Scientist: The target is Pathogenicity locus, from Pseudomonadota: MAFSESERQRLLALKGVGETVIARLEQAGYGSLNALAGADPARICAQVAGMLRASCWGNSPQARAAISAIVGLANTTSHPP

The starting antibody Fv has a heavy chain (HC) and a light chain (LC), each numbered sequentially: VH: QVQLQESGPGLVKPSETLSLTCTVSGFPVSYAHWHWVRQAPGKGLEWLGVIFKSGRTKYNTPFTSRLTISVDTSKNQFSLKLSSVTAADTAVYYCARGDESGKWHWGQGTLVTVSS VL: EIVLTQSPDFQSVTPKEKVTITCRASQSIIGFLHWYQQKPDQSPKLLIKHGSELVSGIPSRFSGSGSGTDFTLTINSLEAEDAATYYCQQAIQFPFTFGQGTKLEIK

Predicted structure:
Amino acid sequence: MAFSESERQRLLALKGVGETVIARLEQAGYGSLNALAGADPARICAQVAGMLRASCWGNSPQARAAISAIVGLANTTSHPP
Amino acid sequence: QVQLQESGPGLVKPSETLSLTCTVSGFPVSYAHWHWVRQAPGKGLEWLGVIFKSGRTKYNTPFTSRLTISVDTSKNQFSLKLSSVTAADTAVYYCARGDESGKWHWGQGTLVTVSS
Amino acid sequence: EIVLTQSPDFQSVTPKEKVTITCRASQSIIGFLHWYQQKPDQSPKLLIKHGSELVSGIPSRFSGSGSGTDFTLTINSLEAEDAATYYCQQAIQFPFTFGQGTKLEIK
């Protein structure tokens, strides 16, 4: 499942959010801002770390900040279908 | 034009359940996340909870055991039930939605007084 | 839970003077802070979103700045109609939380 082009552009506009972060979210099964509303950034980071077998994602301040910004965007806006 | 209007009893007795409805006009209730916020007289704003488009809810910590937010798609409404009320639950209650730009649209608010 | 602390709680201000209100978050909210104005018996009115974005229709005398944990709302030349209570709100994570409010009065 992949983010729409309009959602992707909004995500890329966030500081610290690049194609790698977006790809990791899609790999973990997150493909829309609505799916991220109310999510826990720490749990997402842990899920990605487990998926990659790379604990650095679970402990990275940069990854946590990027995921927090994405979840913040998802929490503050409504998106009609 | 999207409009939000709170309705419900203005007076609720202690220990009973406070029940409010937000009627949504001009926008399907199933398309957005919907919030409740309250404000006790002379006090600040307090976020109570949200119901997401998915139907999942999140509640502010003090309310997790007493608060229920739900949606009725056939009436295009969402609602709040707060059980076991006390005088501390006297407040103006607002419903709200964020739009695509991130701006929130608020109802006009309805005062609920908890008194014997 | 993210606690927002506003300063000052109350300020009495002469028209045309500059007013500064601060909001400090207990942890980083990046830039997900909104400023509201509320007059008696009215719903809150959004002034500034995301720390510094002026909402359409709000006078340009209002501005916001800051990121991370420290945010400021500025009213550059106070008008009588600006007498109100002002709240900050973080919107990065649930539960959403508000500052305790800053009441502005006209001298």
């Amino acid at each position: 499942m992949a983010f729409s082009e309009s959602e992707r552009q909004r995500l890329l506009a966030l500081k610290g959010v690049g194609e790698t972060v977006i790809a990791r979210l899609e790999q973990a099964g997150y493909g829309s801002l609505n799916a991220l509303a109310g999510a826990d950034p720490a749990r997402i980071c842990a899920q990605v770390a487990g998926m990659l077998r790379a604990s650095c994602w679970g402990n990275s301040p940069q990854a946590r900040a990027a995921i927090s910004a994405i979840v913040g965007l998802a929490n503050t806006t409504s998106h009609p279908p | 034009q999207v409009q939000l209007q709170e309705s419900g009893p203005g007076l609720v007795k202690p220990s009973e359940t406070l029940s409010l409805t937000c009627t949504v006009s001009g926008f399907p209730v199933s398309y957005a996340h919907w919030h409740w916020v309250r404000q006790a007289p002379g006090k600040g704003l307090e976020w109570l909870g949200v119901i997401f488009k998915s139907g999942r809810t999140k509640y502010n910590t003090p309310f997790t055991s007493r608060l229920t937010i739900s949606v009725d798609t056939s009436k295009n409404q969402f609602s709040l039930k707060l059980s076991s009320v006390t005088a501390a639950d006297t407040a103006v209650y607002y419903c709200a939605r964020g739009d695509e730009s991130g701006k929130w649209h608020w109802g006009q608010g309805t005062l609920v007084t908890v008194s014997s | 839970e993210i606690v927002l602390t506003q300063s000052p709680d109350f300020q009495s201000v002469t028209p045309k003077e500059k007013v500064t209100i601060t909001c400090r978050a207990s942890q980083s909210i990046i830039g997900f802070l909104h400023w509201y104005q509320q007059k008696p018996d009215q719903s809150p009115k959004l002034l500034i979103k995301h720390g510094s974005e002026l909402v359409s229709g709000i006078p340009s005398r209002f501005s916001g700045s800051g990121s991370g944990t420290d945010f400021t709302l500025t009213i550059n030349s106070l008008e009588a109609e600006d007498a109100a209570t002002y709240y900050c709100q973080q919107a990065i994570q649930f539960p959403f939380t508000f500052g305790q409010g800053t009441k502005l009065e006209i001298k």

Colleague: All structures and outcomes here are computed, so they are likely but unverified by measurement.

Scientist: What does A to L at LC position 91 do?

Colleague: It comes out ahead in the prediction and is kept. Both side chains rest against target T76, but the longer leucine probably fills the space there better.

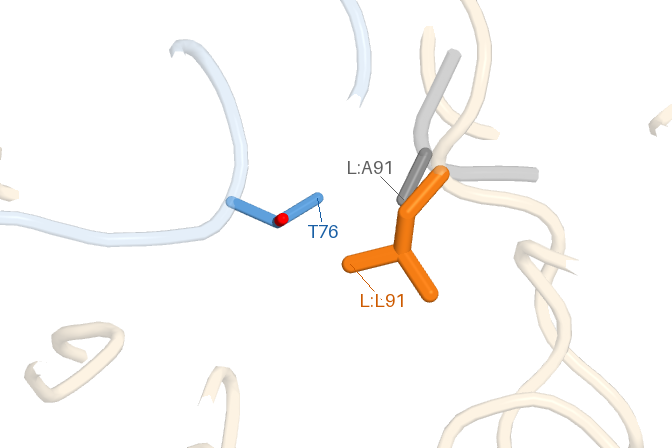
A to L at LC position 91 beside target T76, with the old side chain gray, the new one orange and the target blue. Each close-up shows one of several predicted models, with close polar atoms joined by dashes; only those that persist from model to model count as bonds in the text.

Scientist: And I to W at LC position 30?

Colleague: That is predicted to be harmful, so isoleucine stays. It touches target A69, whereas tryptophan meets A65, a helical turn away. The bulky ring may fit poorly in the original spot.

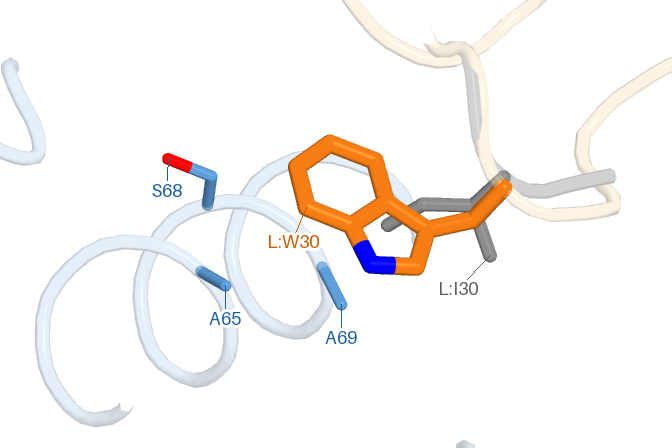
I to W at LC position 30, with target A65, S68 and A69.

Scientist: What about K to T at HC position 53, E to H at HC position 100 and F to V at LC position 32?

Colleague: This design falls behind in the prediction and is dropped. HC T53 only grazes target N34 and lacks lysine's hydrogen bond to the H79 backbone. HC H100 keeps the backbone bond to target R10. LC V32 loses the ring's packing against target A69, G72 and L73. Those losses could matter, but the changes aren't separated.

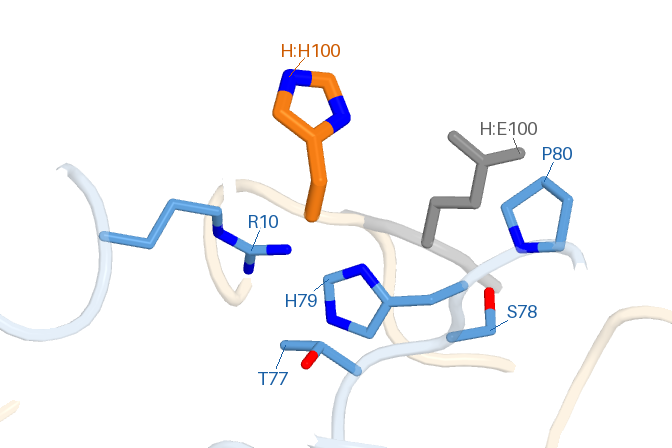
E to H at HC position 100, with target R10 and T77 through P80.

Scientist: How does D to E at HC position 99 fare?

Colleague: It is predicted to destabilize the complex and isn't kept. Either acid only skims target T76 through S78. HC H33 gains a hydrogen bond to the target T77 backbone, while HC E100 loses its backbone bond to target R10, so the extra length may shift the loop.

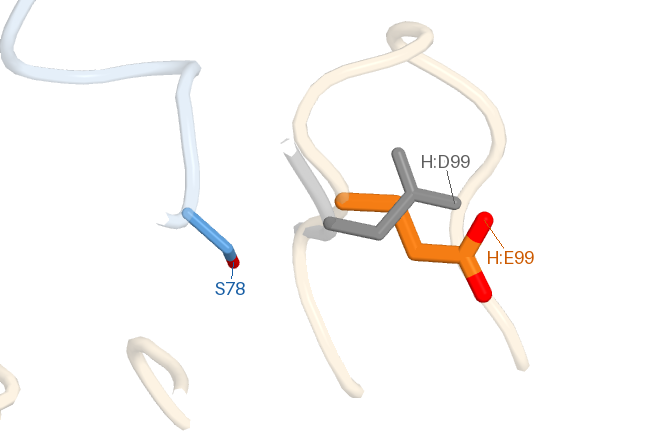
D to E at HC position 99, with target S78.

Scientist: Suppose we pair F to L at HC position 52 with F to W at LC position 96?

Colleague: The pair is predicted to stabilize the complex, giving the best design so far. HC L52 keeps target A37 but gives up G38. LC W96 settles against target N75 and T76, which phenylalanine hardly reaches, and the HC H33 backbone gains a hydrogen bond to target S78. The larger ring may fill a gap, though either change could be responsible.

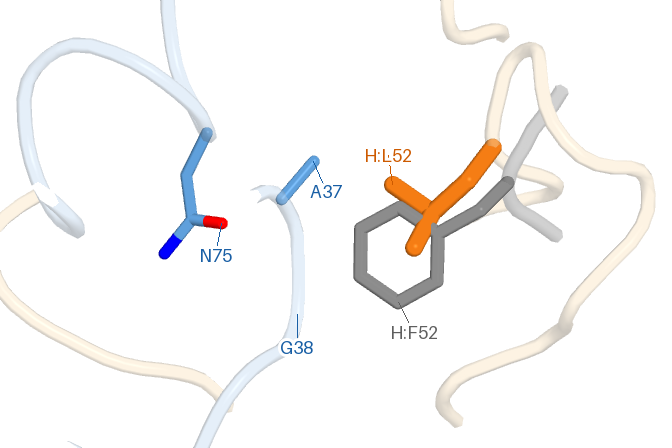
F to L at HC position 52, with target A37, G38 and N75.

Scientist: What of Y to S at HC position 31, L to T at LC position 91 and I to R at LC position 92?

Colleague: They come out far behind in the prediction and are discarded. HC S31 loses tyrosine's contact with target P80, merely brushing S78 and H79. LC T91 still meets target T76, and LC R92, like isoleucine, only skirts the helix. HC H33 gains a bond to the target T77 backbone, but HC K53 stops packing against target N34, and LC F94 against target G38. Reduced nonpolar contact is a plausible shared cause.

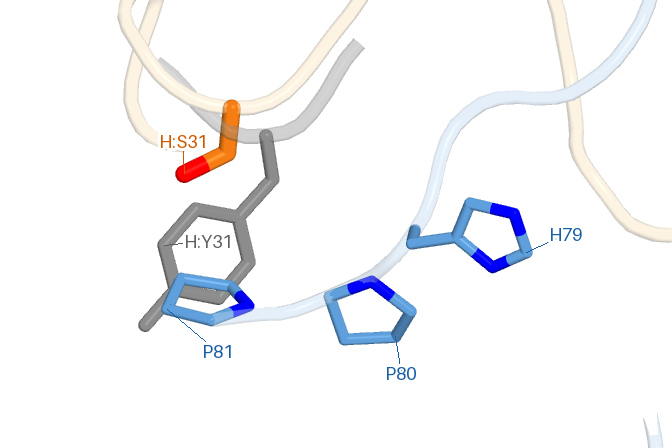
Y to S at HC position 31, with target H79, P80 and P81.

Scientist: And F to N at LC position 94?

Colleague: It is predicted to be very harmful, so phenylalanine remains. The ring lies against target G38 and N75, and a small polar amide probably cannot replace that broad surface. The asparagine version cannot be placed reliably, so its contacts are unknown.

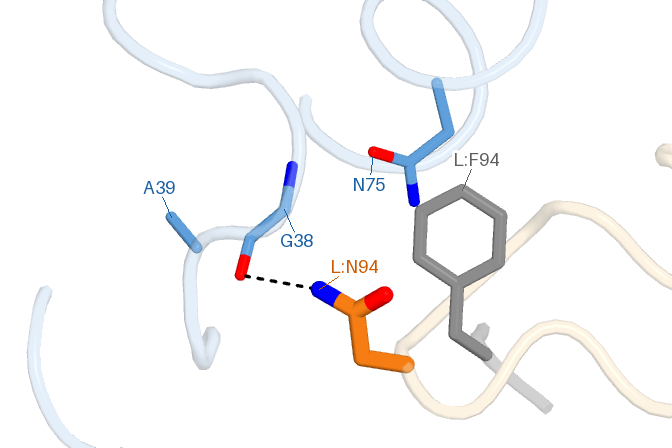
F to N at LC position 94, with target G38, A39 and N75.

Scientist: What happens with K to I at HC position 53, G to M at HC position 102 and I to L at LC position 30?

Colleague: Together they are predicted to be helpful, and all carry forward. HC I53 retains target N34, and LC L30 retains target A69. HC M102 packs against target T76, which glycine scarcely touches. HC H33 trades its bond with target S78 for one to the T77 backbone. Covering more of the threonine may help, but no change earns the credit alone.

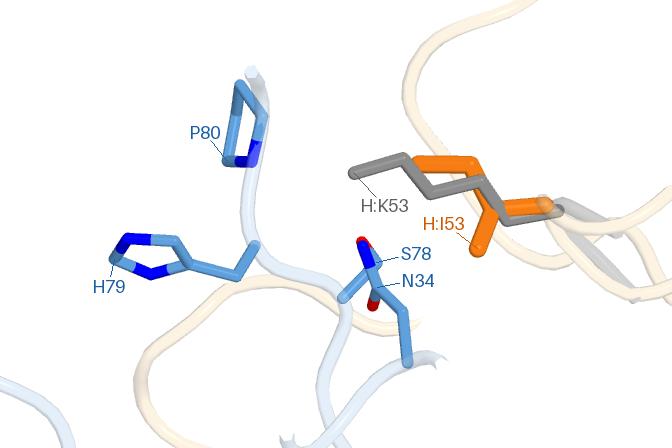
K to I at HC position 53, with target N34, S78, H79 and P80.

Scientist: How about V to I at LC position 55?

Colleague: It is predicted to be harmless but brings no gain, so valine stays. Neither residue makes lasting contact with the target.

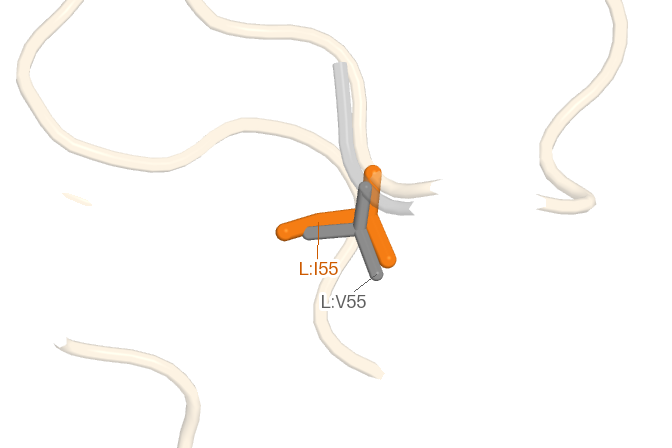
V to I at LC position 55, with no target residue near enough to draw.

Scientist: And S to D at HC position 54?

Colleague: It comes out about level in the prediction and isn't adopted. Serine has no stable contact, and aspartate just brushes target N34. LC L30 gains packing with target S68, and the LC I92 backbone bonds to target N75, but HC R56 and K58 lose their bonds to target G38, along with the lysine's packing. These shifts may cancel.

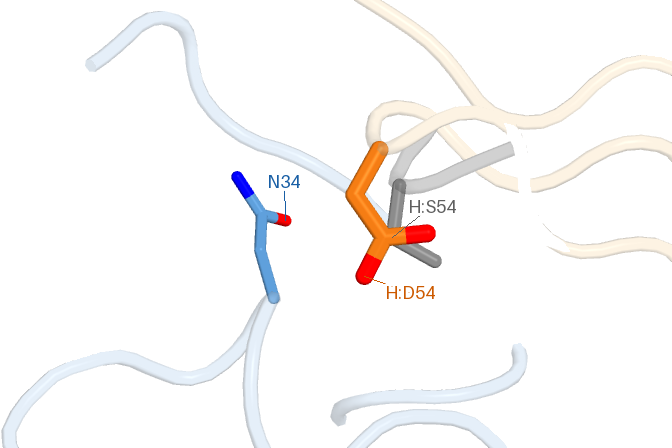
S to D at HC position 54, with target N34.

Scientist: What does W to M at HC position 104 do?

Colleague: It is predicted to stabilize the complex and joins the best design so far. Neither residue steadily touches the target, so direct contacts don't explain it. The effect may be indirect: HC I53 picks up target H79 and P81, and HC H33 replaces packing against target S78 with a hydrogen bond from its own backbone.

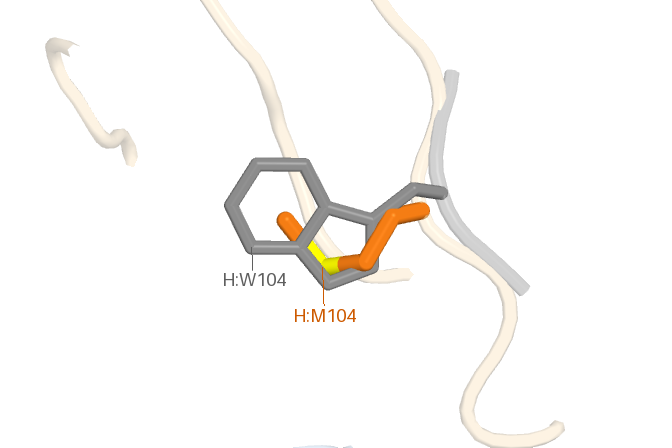
W to M at HC position 104, with no target residue near enough to draw.

Scientist: What about Y to E at HC position 31?

Colleague: That comes out behind in the prediction, and tyrosine stays. Glutamate bonds through its backbone to target S78 but abandons P80 and P81. LC L30 gains target A65, while HC H33 and I53 lose their newly gained contacts. Prolines often stack well against aromatic rings, which probably favors tyrosine.

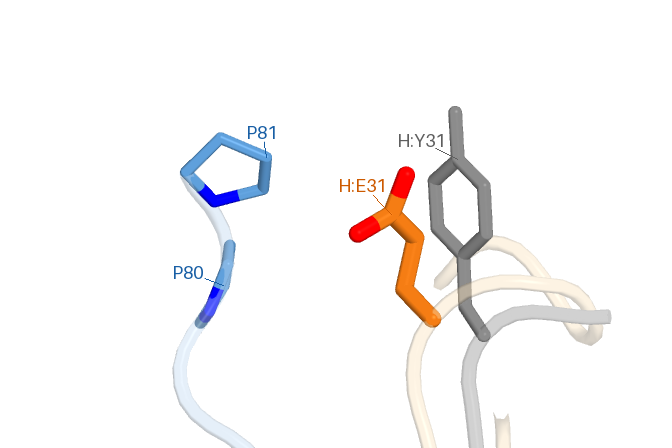
Y to E at HC position 31, with target P80 and P81.

Scientist: And within the HC, K to T at position 58, D to Q at position 99 and E to I at position 100?

Colleague: The combination is predicted to destabilize the complex greatly and is dropped. HC T58 loses target G38. HC Q99 keeps the backbone pairing with target S78 and adds T76. HC I100 leans on target S78, giving up the R10 bond and P80 packing. HC I53 also loses target H79 and P81, and HC R56 its bond to target G38. The blame can't be assigned to one change.

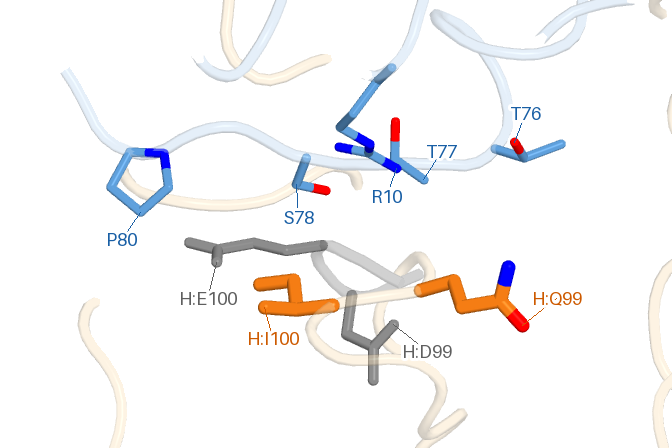
E to I at HC position 100 and D to Q at HC position 99, with target R10, T76, T77, S78 and P80.

Scientist: What about just E to D at HC position 100?

Colleague: It is predicted to be harmful, so glutamate remains. Aspartate keeps the backbone bond to target R10 and adds a salt bridge with it, but loses P80. HC H33 loses its bond to target S78, and HC I53 its packing with target S78 and H79. The new charge pair apparently cannot repay those losses.

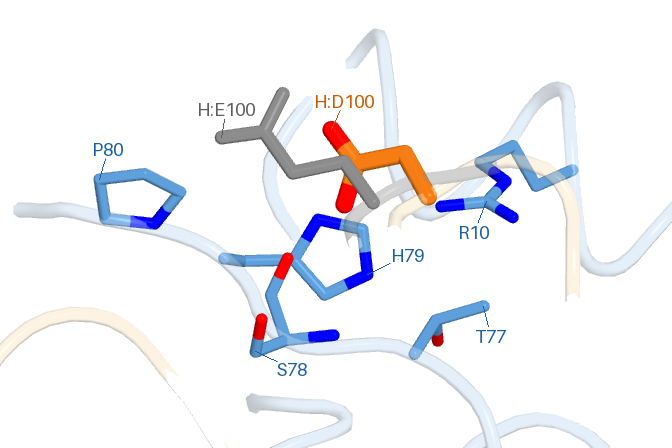
E to D at HC position 100, with target R10 and T77 through P80.

Scientist: And K to N at HC position 58?

Colleague: The prediction is essentially unchanged, and lysine is retained. Asparagine loses both the packing and the hydrogen bond with target G38, and HC R56 loses its bond there too. Those contacts therefore seem dispensable.

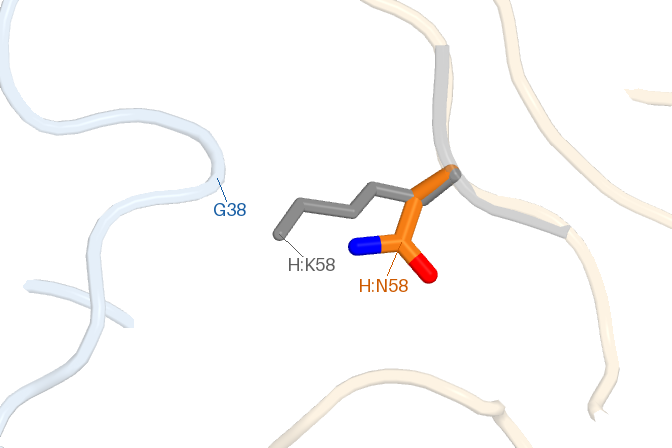
K to N at HC position 58, with target G38.

Scientist: How does Y to W at HC position 31 fare?

Colleague: It is predicted to be harmless, with no advantage, so tyrosine stays. Both rings cover target P80 and P81, although with tryptophan HC I53 loses target P81. This supports the idea that an aromatic face is what matters here.

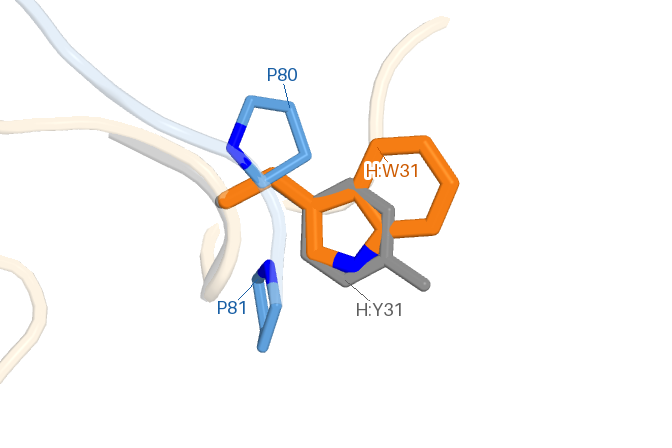
Y to W at HC position 31, with target P80 and P81.

Scientist: Which design is best overall?

Colleague: The one carrying HC L52, I53, M102 and M104 with LC L30, L91 and W96. It comes out far ahead of the start in the prediction, with a confidently modelled interface: VH: QVQLQESGPGLVKPSETLSLTCTVSGFPVSYAHWHWVRQAPGKGLEWLGVILISGRTKYNTPFTSRLTISVDTSKNQFSLKLSSVTAADTAVYYCARGDESMKMHWGQGTLVTVSS VL: EIVLTQSPDFQSVTPKEKVTITCRASQSILGFLHWYQQKPDQSPKLLIKHGSELVSGIPSRFSGSGSGTDFTLTINSLEAEDAATYYCQQLIQFPWTFGQGTKLEIK

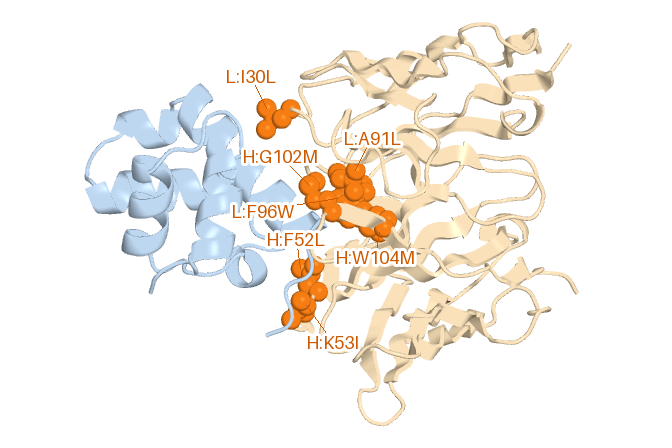
The whole final complex, with the target pale blue, the binder pale orange and side chains that differ from the start as orange spheres.

Scientist: So what does this target want from a binder?

Colleague: The predictions favor nonpolar packing along its last helix and tail. That means an aromatic ring at HC position 31 for target P80 and P81, LC F94 for target G38 and N75, and LC L91 for target T76. LC W96 and HC M102 also cover that threonine, LC F32 lies along the helix, and HC L52 and I53 meet target A37 and the tail respectively, though these five are judged only in combinations.

The predictions also favor HC D99 and E100, whose backbones bond to target S78 and R10, and methionine over tryptophan at HC position 104. They argue against swapping either acid for the other, putting tryptophan at LC position 30, or replacing the rings at HC position 31 and LC position 94 with smaller polar side chains.